# A nanobody against an Amycolatopsis anti-sigma factor antagonist

The target, an anti-sigma factor antagonist from Amycolatopsis: MAPRPPLELLRIVSKPAGDGVAEIALTGEIDLSTTPQLDASLNEAFSPPKPKLVLLDMSGVQFLASAGMASLLRARDQARCDGVLLRLCALQQPVRRSLSLIGLDHELVIRESVEVARQDWVGEVS

The starting nanobody, numbered sequentially along its chain: DVQLQESGGGLVQAGGSLRLSCAASGSVDSLMMMGWWRQAPGKEREFVARIMSSGSTRLADSVKGRFTISIDSAENTLALQMNRLKPEDTAVYYCFALTDSAYWGQGTQVTVSS

Here is the predicted structure of the unmutated complex.
Amino acid sequence: MAPRPPLELLRIVSKPAGDGVAEIALTGEIDLSTTPQLDASLNEAFSPPKPKLVLLDMSGVQFLASAGMASLLRARDQARCDGVLLRLCALQQPVRRSLSLIGLDHELVIRESVEVARQDWVGEVS
Amino acid sequence: DVQLQESGGGLVQAGGSLRLSCAASGSVDSLMMMGWWRQAPGKEREFVARIMSSGSTRLADSVKGRFTISIDSAENTLALQMNRLKPEDTAVYYCFALTDSAYWGQGTQVTVSS
Repeated sequence: MAPRPPLELLRIVSKPAGDGVAEIALTGEIDLSTTPQLDASLNEAFSPPKPKLVLLDMSGVQFLASAGMASLLRARDQARCDGVLLRLCALQQPVRRSLSLIGLDHELVIRESVEVARQDWVGEVS
Repeated sequence: DVQLQESGGGLVQAGGSLRLSCAASGSVDSLMMMGWWRQAPGKEREFVARIMSSGSTRLADSVKGRFTISIDSAENTLALQMNRLKPEDTAVYYCFALTDSAYWGQGTQVTVSS
């Protein structure tokens, strides 16, 4: 009988893309028990040298509780202070609905995909 | 931790006005948002209005033009001015605050009679 793998409620993969863009892929649930992991990853992403754009790929996020919303709003405030663009990408419908129900869907910049959000920063104008 | 104290509820005739207040105390330096939700008997709690620490406001469509939300940031006191009240506004109104956690008040009853 093989042991069951540990339950991982939130998996985070950070992808430094170069060119001033940082991508963080999130999979699972964002709530009070998992926000310390999210906060740590966001703090790392904002550490010098700071990116120009941080992309949160939320395509794998199934649930977002109020503690997670607080973490994202703090990250938005940090991004504003640092002159960094922050984008939430590929929200599943339940997560988008959760933000709308408490009136936060316009306080965070949401894009339909990572690819669309990447267009918010173009390093050089041609 | 944040403590929320609502006041200002009561009985009012349709077409009247009422002003709700919510005083926030405790660990209020990290307040990001405050707002009002309401719950009528047998219904789900619904969003009414919220104000961000930046001053940005949002109101539910059902109350736009009739309700105004404001905050006295020096005293961390949230207010909801409710004008042209209707019987369907009858509900318990809950103050809400978001910091690193969500906090709810005990609620204040608003009853609008015809």

The target site combines a helical face, from S66 to D77, with the stretch from S100 to E107. Binder M32, in CDR1, lies against target L73 and R74, and M33 against target L104, while framework W37 and F47 cover target I102. In CDR2, R50, M52 and S56 converge on target E107, and R58 pairs with target D105. CDR3's L98 meets target S66.

All structures and binding effects here are computed, and none has been tested experimentally. Each variant is compared with the reference, the best design so far, and substitutions always refer to the binder.

## CDR1 and the hydrophobic patch

M32E/S56M/L98I is far less likely to bind, by the model. No reliable complex emerges, so any explanation is inference: glutamate brings charge beside target L73, and methionine gives up the serine's hydrogen bond to target E107.

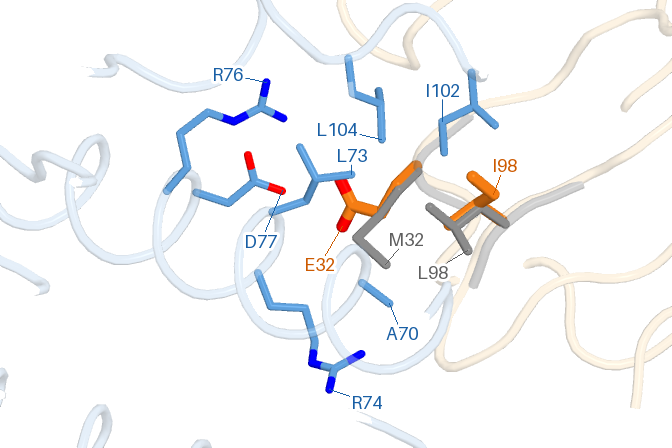
M32E and L98I, overlaid on the reference pose near target L73, R74 and L104, with old side chains gray, new ones orange and target residues blue. Dashes in these pictures mark polar contacts in a single prediction; a bond that most other predictions lack is treated as absent in the text.

M33R/S56D/T99S also falls far behind in the prediction, with no dependable placement. Arginine replaces a hydrophobic partner of target L104, and aspartate would face the like charge of target E107. Either could be costly.

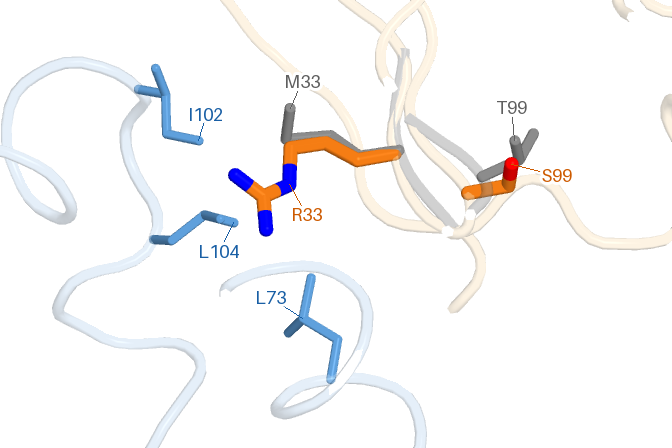
M33R and T99S, overlaid on the reference pose near target L73, I102 and L104.

## The arginines facing the G103–E107 stretch

M33I/R50N/R58H is a poorer predicted binder. Binder I33 reaches target L73 as M52 loses it, and N50 and H58 hydrogen-bond to the backbone of target I102 and L101, respectively. Those gains may not repay losing the salt bridges to target D105 and E107 together.

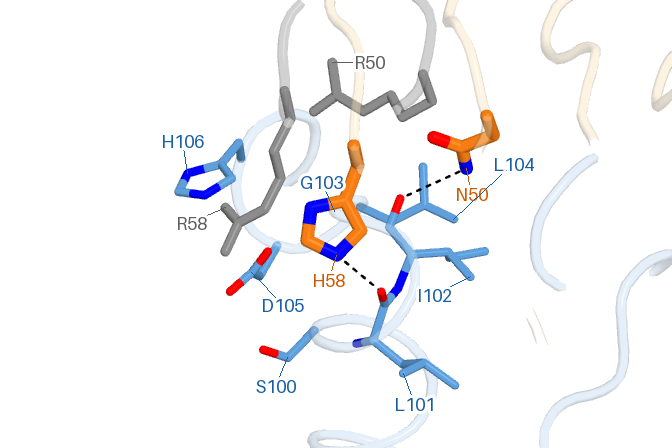
R50N and R58H beside target residues S100 to H106.

With R50V/R58T/D100E, the modelled interaction gets much weaker. Both arginines again disappear, now for short, branched side chains, but without a credible complex their share cannot be separated from that of the CDR3 change.

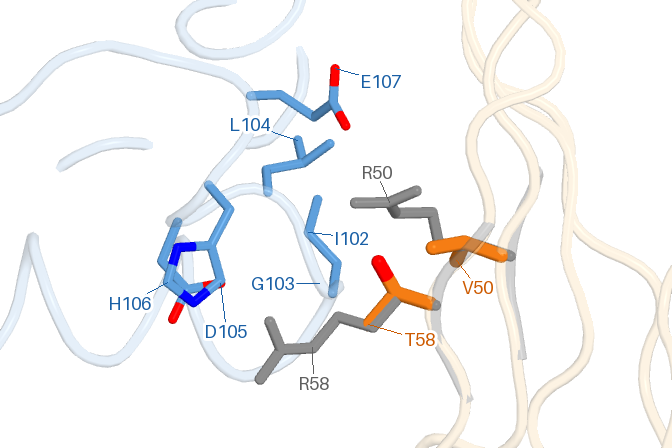
R50V and R58T, overlaid on the reference pose along target I102 to E107.

M32I/D100G/A102S is expected to hurt badly and leaves the binding mode uncertain. Binder D100 and A102 only skim the target, so their contacts explain little. Branching at 32 or a looser CDR3 might be responsible.

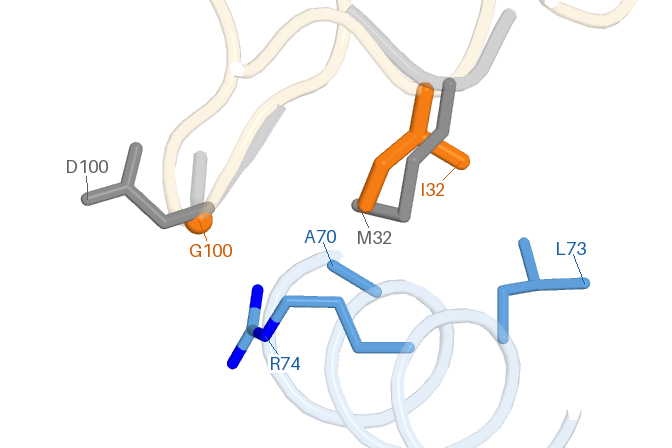
M32I and D100G near target A70, L73 and R74.

R50Q alone leaves the prediction about level. Glutamine replaces the salt bridge to target E107 with a hydrogen bond, and binder R58 takes over the bond to the target's G103 backbone. Binder D100 gains a backbone bond to target A67, while S56 lets go of target E107 and M52 of target L104. The charge at 50 seems dispensable here, and the starting design remains the reference.

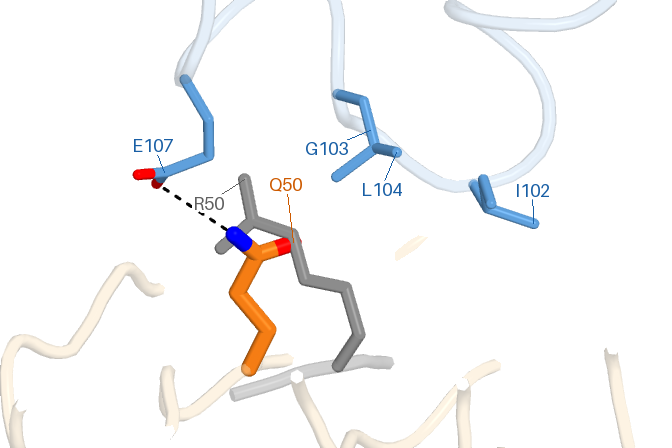
R50Q beside target I102, G103, L104 and E107.

## The helical face from S66 to R74

M32L/S56R/T99S comes out ahead in the prediction and becomes the reference. Leucine keeps the contacts with target L73 and R74 and adds A70, while binder S99 makes a backbone hydrogen bond with target R74. Binder R56 forms a salt bridge with target E107, though uncomfortably near target R76 and R80, and R58 loses its bond to target H106. No single substitution can take the credit.

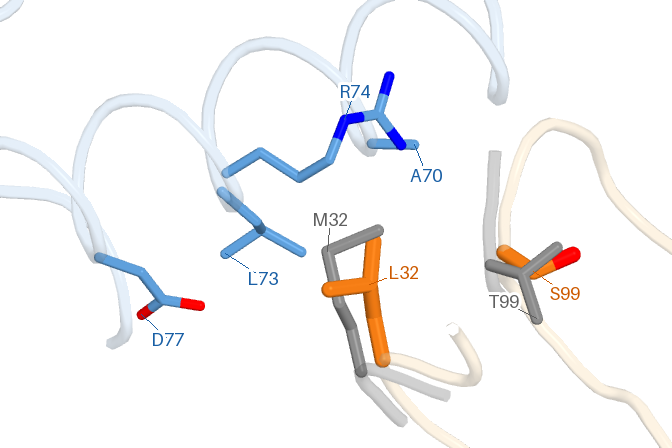
M32L and T99S near target A70, L73, R74 and D77.

Adding S101K makes the modelled interaction stronger, and it is carried forward. The serine had no lasting contact, whereas lysine rests against the target's L32 and A67, probably using its long aliphatic stem. Binder A102 also gains a backbone hydrogen bond with target S66, and R58 recovers its bond to target H106.

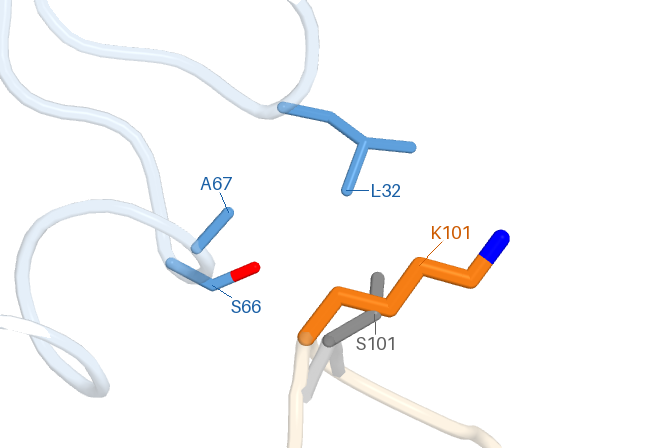
S101K beside the target's L32, S66 and A67.

R56Y/R58N/L98M is a much poorer predicted binder, and the model cannot place it with confidence. It removes salt bridges to target E107 and D105 and swaps the leucine on target S66 and A70 for a more flexible chain. Which matters most is unresolved.

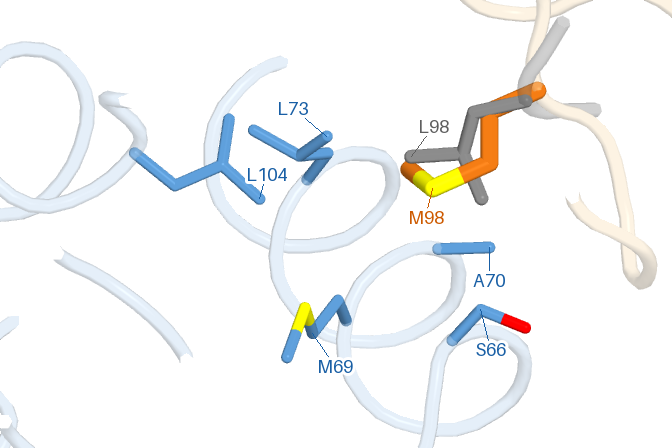
L98M near target S66, M69, A70 and L73.

L32A/R50S/S99P drops far behind in the prediction, with no settled orientation. Alanine is probably too short to span target A70, L73 and R74, serine cannot match the arginine's reach toward target E107, and proline constrains the CDR3 backbone.

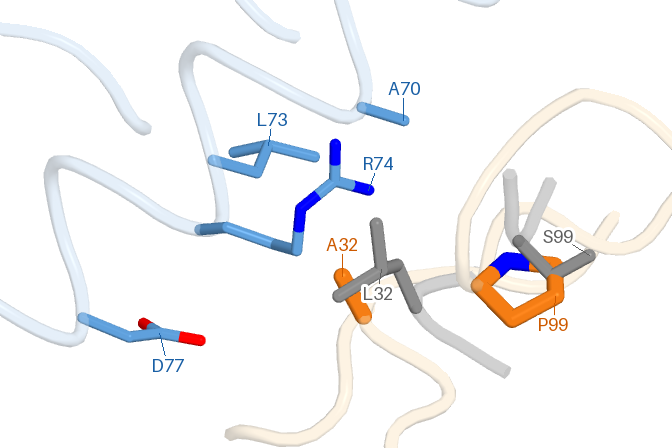
L32A and S99P near target A70, L73, R74 and D77.

## CDR2 around L104 and E107

M52Y, on its own, makes binding far less likely by the model. Methionine fits among target L73, L104 and E107, and with tyrosine no trustworthy complex forms. I read this as a confined space that suits a pliable, nonpolar chain better than a rigid ring.

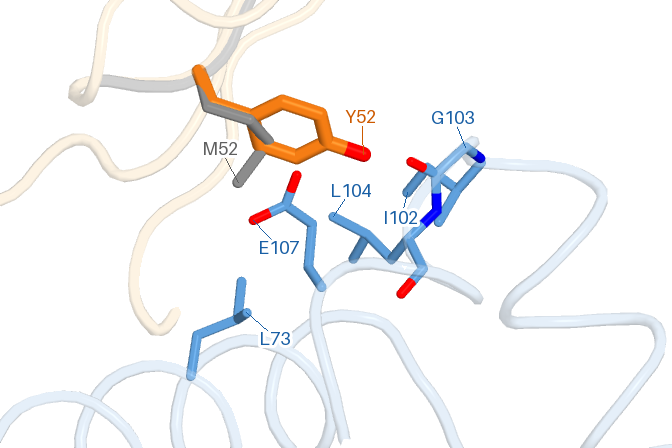
M52Y, overlaid on the reference pose near target L73, L104 and E107.

For R50H/M52K/D100L the modelled interaction is again much weaker, and the docking is unreliable. Lysine could in principle pair with target E107, but it would bring charge next to target L73 and L104. Meanwhile, histidine shortens the reach at 50.

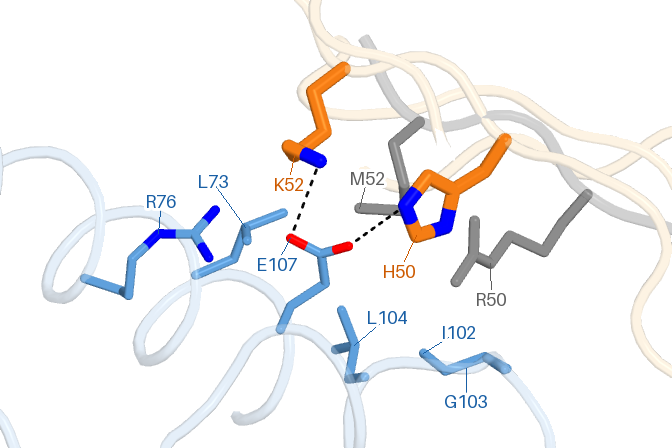
R50H and M52K near target L73, R76, G103, L104 and E107.

R56H makes little predicted difference and is not kept. Histidine only grazes target E107, where arginine formed a salt bridge, which suggests that this ion pair contributes little overall.

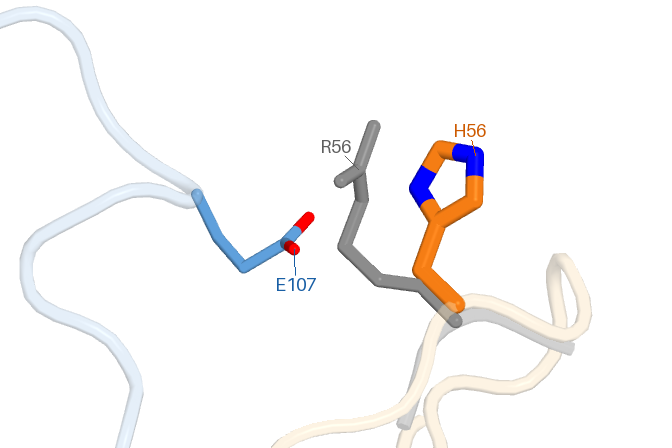
R56H beside target E107.

R50Q/L98T/K101W is expected to hurt severely and yields no convincing complex. Since R50Q was tolerated in the starting design, suspicion falls on CDR3. Threonine offers less nonpolar surface to target S66 and A70, and tryptophan may be too bulky beside target A67.

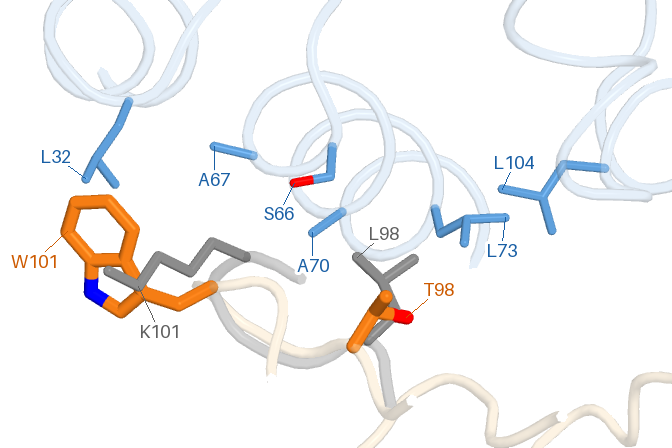
L98T and K101W, overlaid on the reference pose near the target's L32, S66, A67 and A70.

R50E/R58F/L98K likewise trails far behind in the prediction, its position on the target unresolved. Glutamate would face the acidic target E107, phenylalanine replaces the polar partner of target D105 and H106, and lysine puts charge into a nonpolar contact.

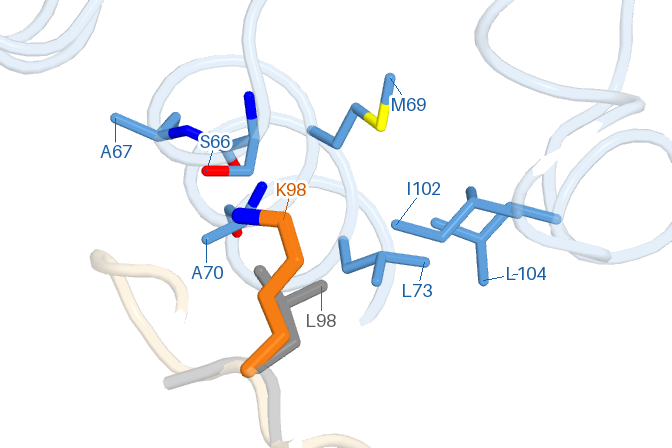
L98K, overlaid on the reference pose near target S66, M69, A70 and L73.

R58N alone is a better predicted binder and becomes the reference. Asparagine surrenders the salt bridge to target D105 and the bond to H106, and merely brushes that stretch. Binder R50 gains a hydrogen bond to the target's I102 backbone, while F96 loses contact with I102. Perhaps R50 settles better without a neighbouring arginine, but the contacts do not fully explain the gain.

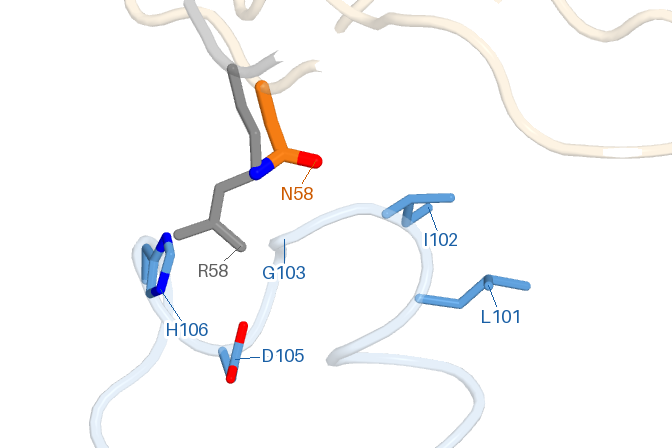
R58N beside target L101, I102, G103, D105 and H106.

## The R74 and E107 sides of the site

With S99G, the modelled interaction weakens sharply. The backbone bond with target R74 goes, and distant contacts loosen: binder F47, M52 and R56 lose their packing against target I102, L104 and E107, respectively. That spread suggests a more flexible CDR3 unsettling the whole fit.

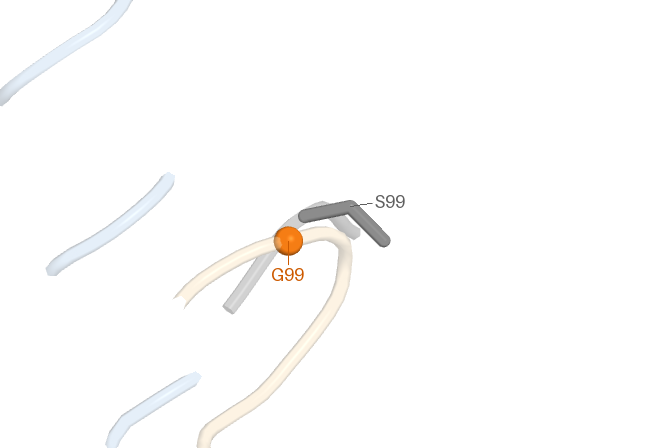
S99G, with no target residue close enough to be drawn.

L32D/M52K/A102L is far less likely to bind, by the model, which finds no secure arrangement. Charges replace both hydrophobic side chains flanking target L73, and leucine adds bulk where the binder's backbone meets target S66.

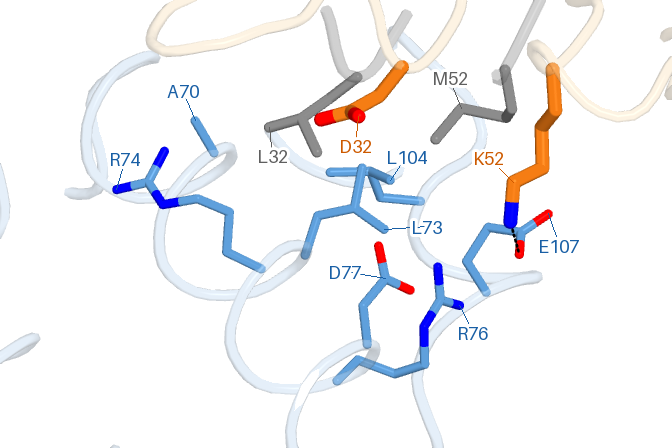
L32D and M52K near target A70, L73, R74, L104 and E107.

R56H/N58M/S99Y comes out ahead in the prediction and is kept. Histidine now hydrogen-bonds to target E107 and removes the arginine's charge from near target R76 and R80. Methionine lies against target G103, and binder K101 regains a contact with target A67 that had lapsed. Tyrosine makes only glancing contact and loses the bond with target R74, so that bond appears dispensable. R56H was neutral earlier, but the gain cannot be assigned to any one change.

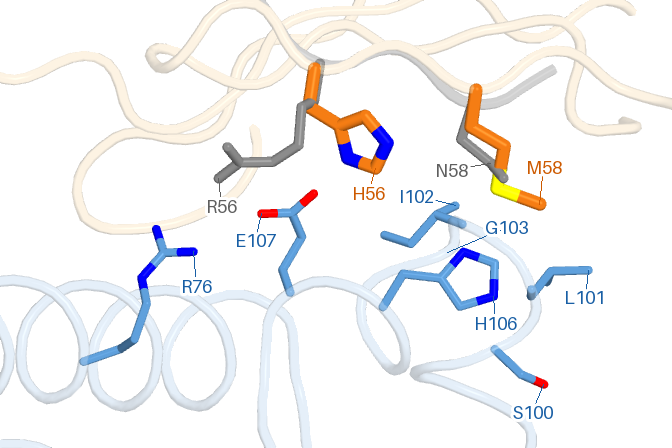
R56H and N58M near target R76, G103, H106 and E107.

## What the target wants

The best design overall carries M32L/S56H/R58M/T99Y/S101K. It is a far better predicted binder than the start, with a confidently modelled interface.

Its sequence: DVQLQESGGGLVQAGGSLRLSCAASGSVDSLLMMGWWRQAPGKEREFVARIMSSGHTMLADSVKGRFTISIDSAENTLALQMNRLKPEDTAVYYCFALYDKAYWGQGTQVTVSS

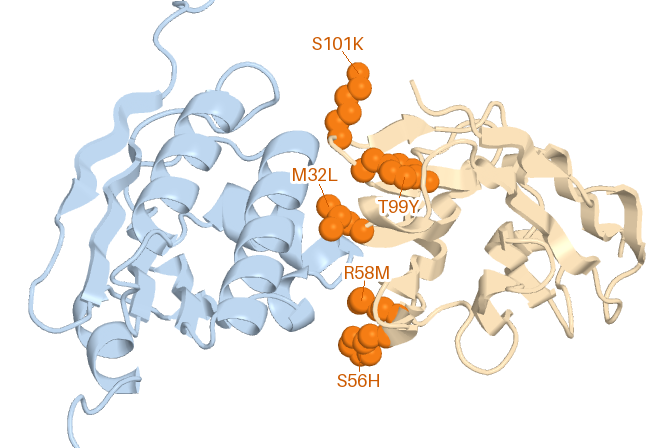
The final complex, with the target pale blue, the binder pale orange and side chains that differ from the start as orange spheres.

The predictions favor a hydrophobic centre. Binder L32, M33 and M52 cover target L73 and L104, framework W37 and F47 cover target I102, and L98 rests on target S66 and A70. Aliphatic side chains suit 32, 33, 52 and 98. Every variant putting charge there fared badly in the model, though always alongside other changes, and tyrosine at 52 was enough alone.

At the edge, the predictions favor a long hydrogen-bond donor at binder 50, with arginine reaching target E107 and the backbone of target I102 and G103. Position 56 accepts arginine or histidine opposite target E107, and acids at 50 or 56 look best avoided. Position 58 needs no salt bridge, since asparagine and methionine both serve.

In CDR3, the model prefers lysine to serine at 101, beside target A67, and the small A102 sits where the backbone bonds to target S66. Position 99 accommodates threonine, serine or tyrosine, but glycine is expected to hurt.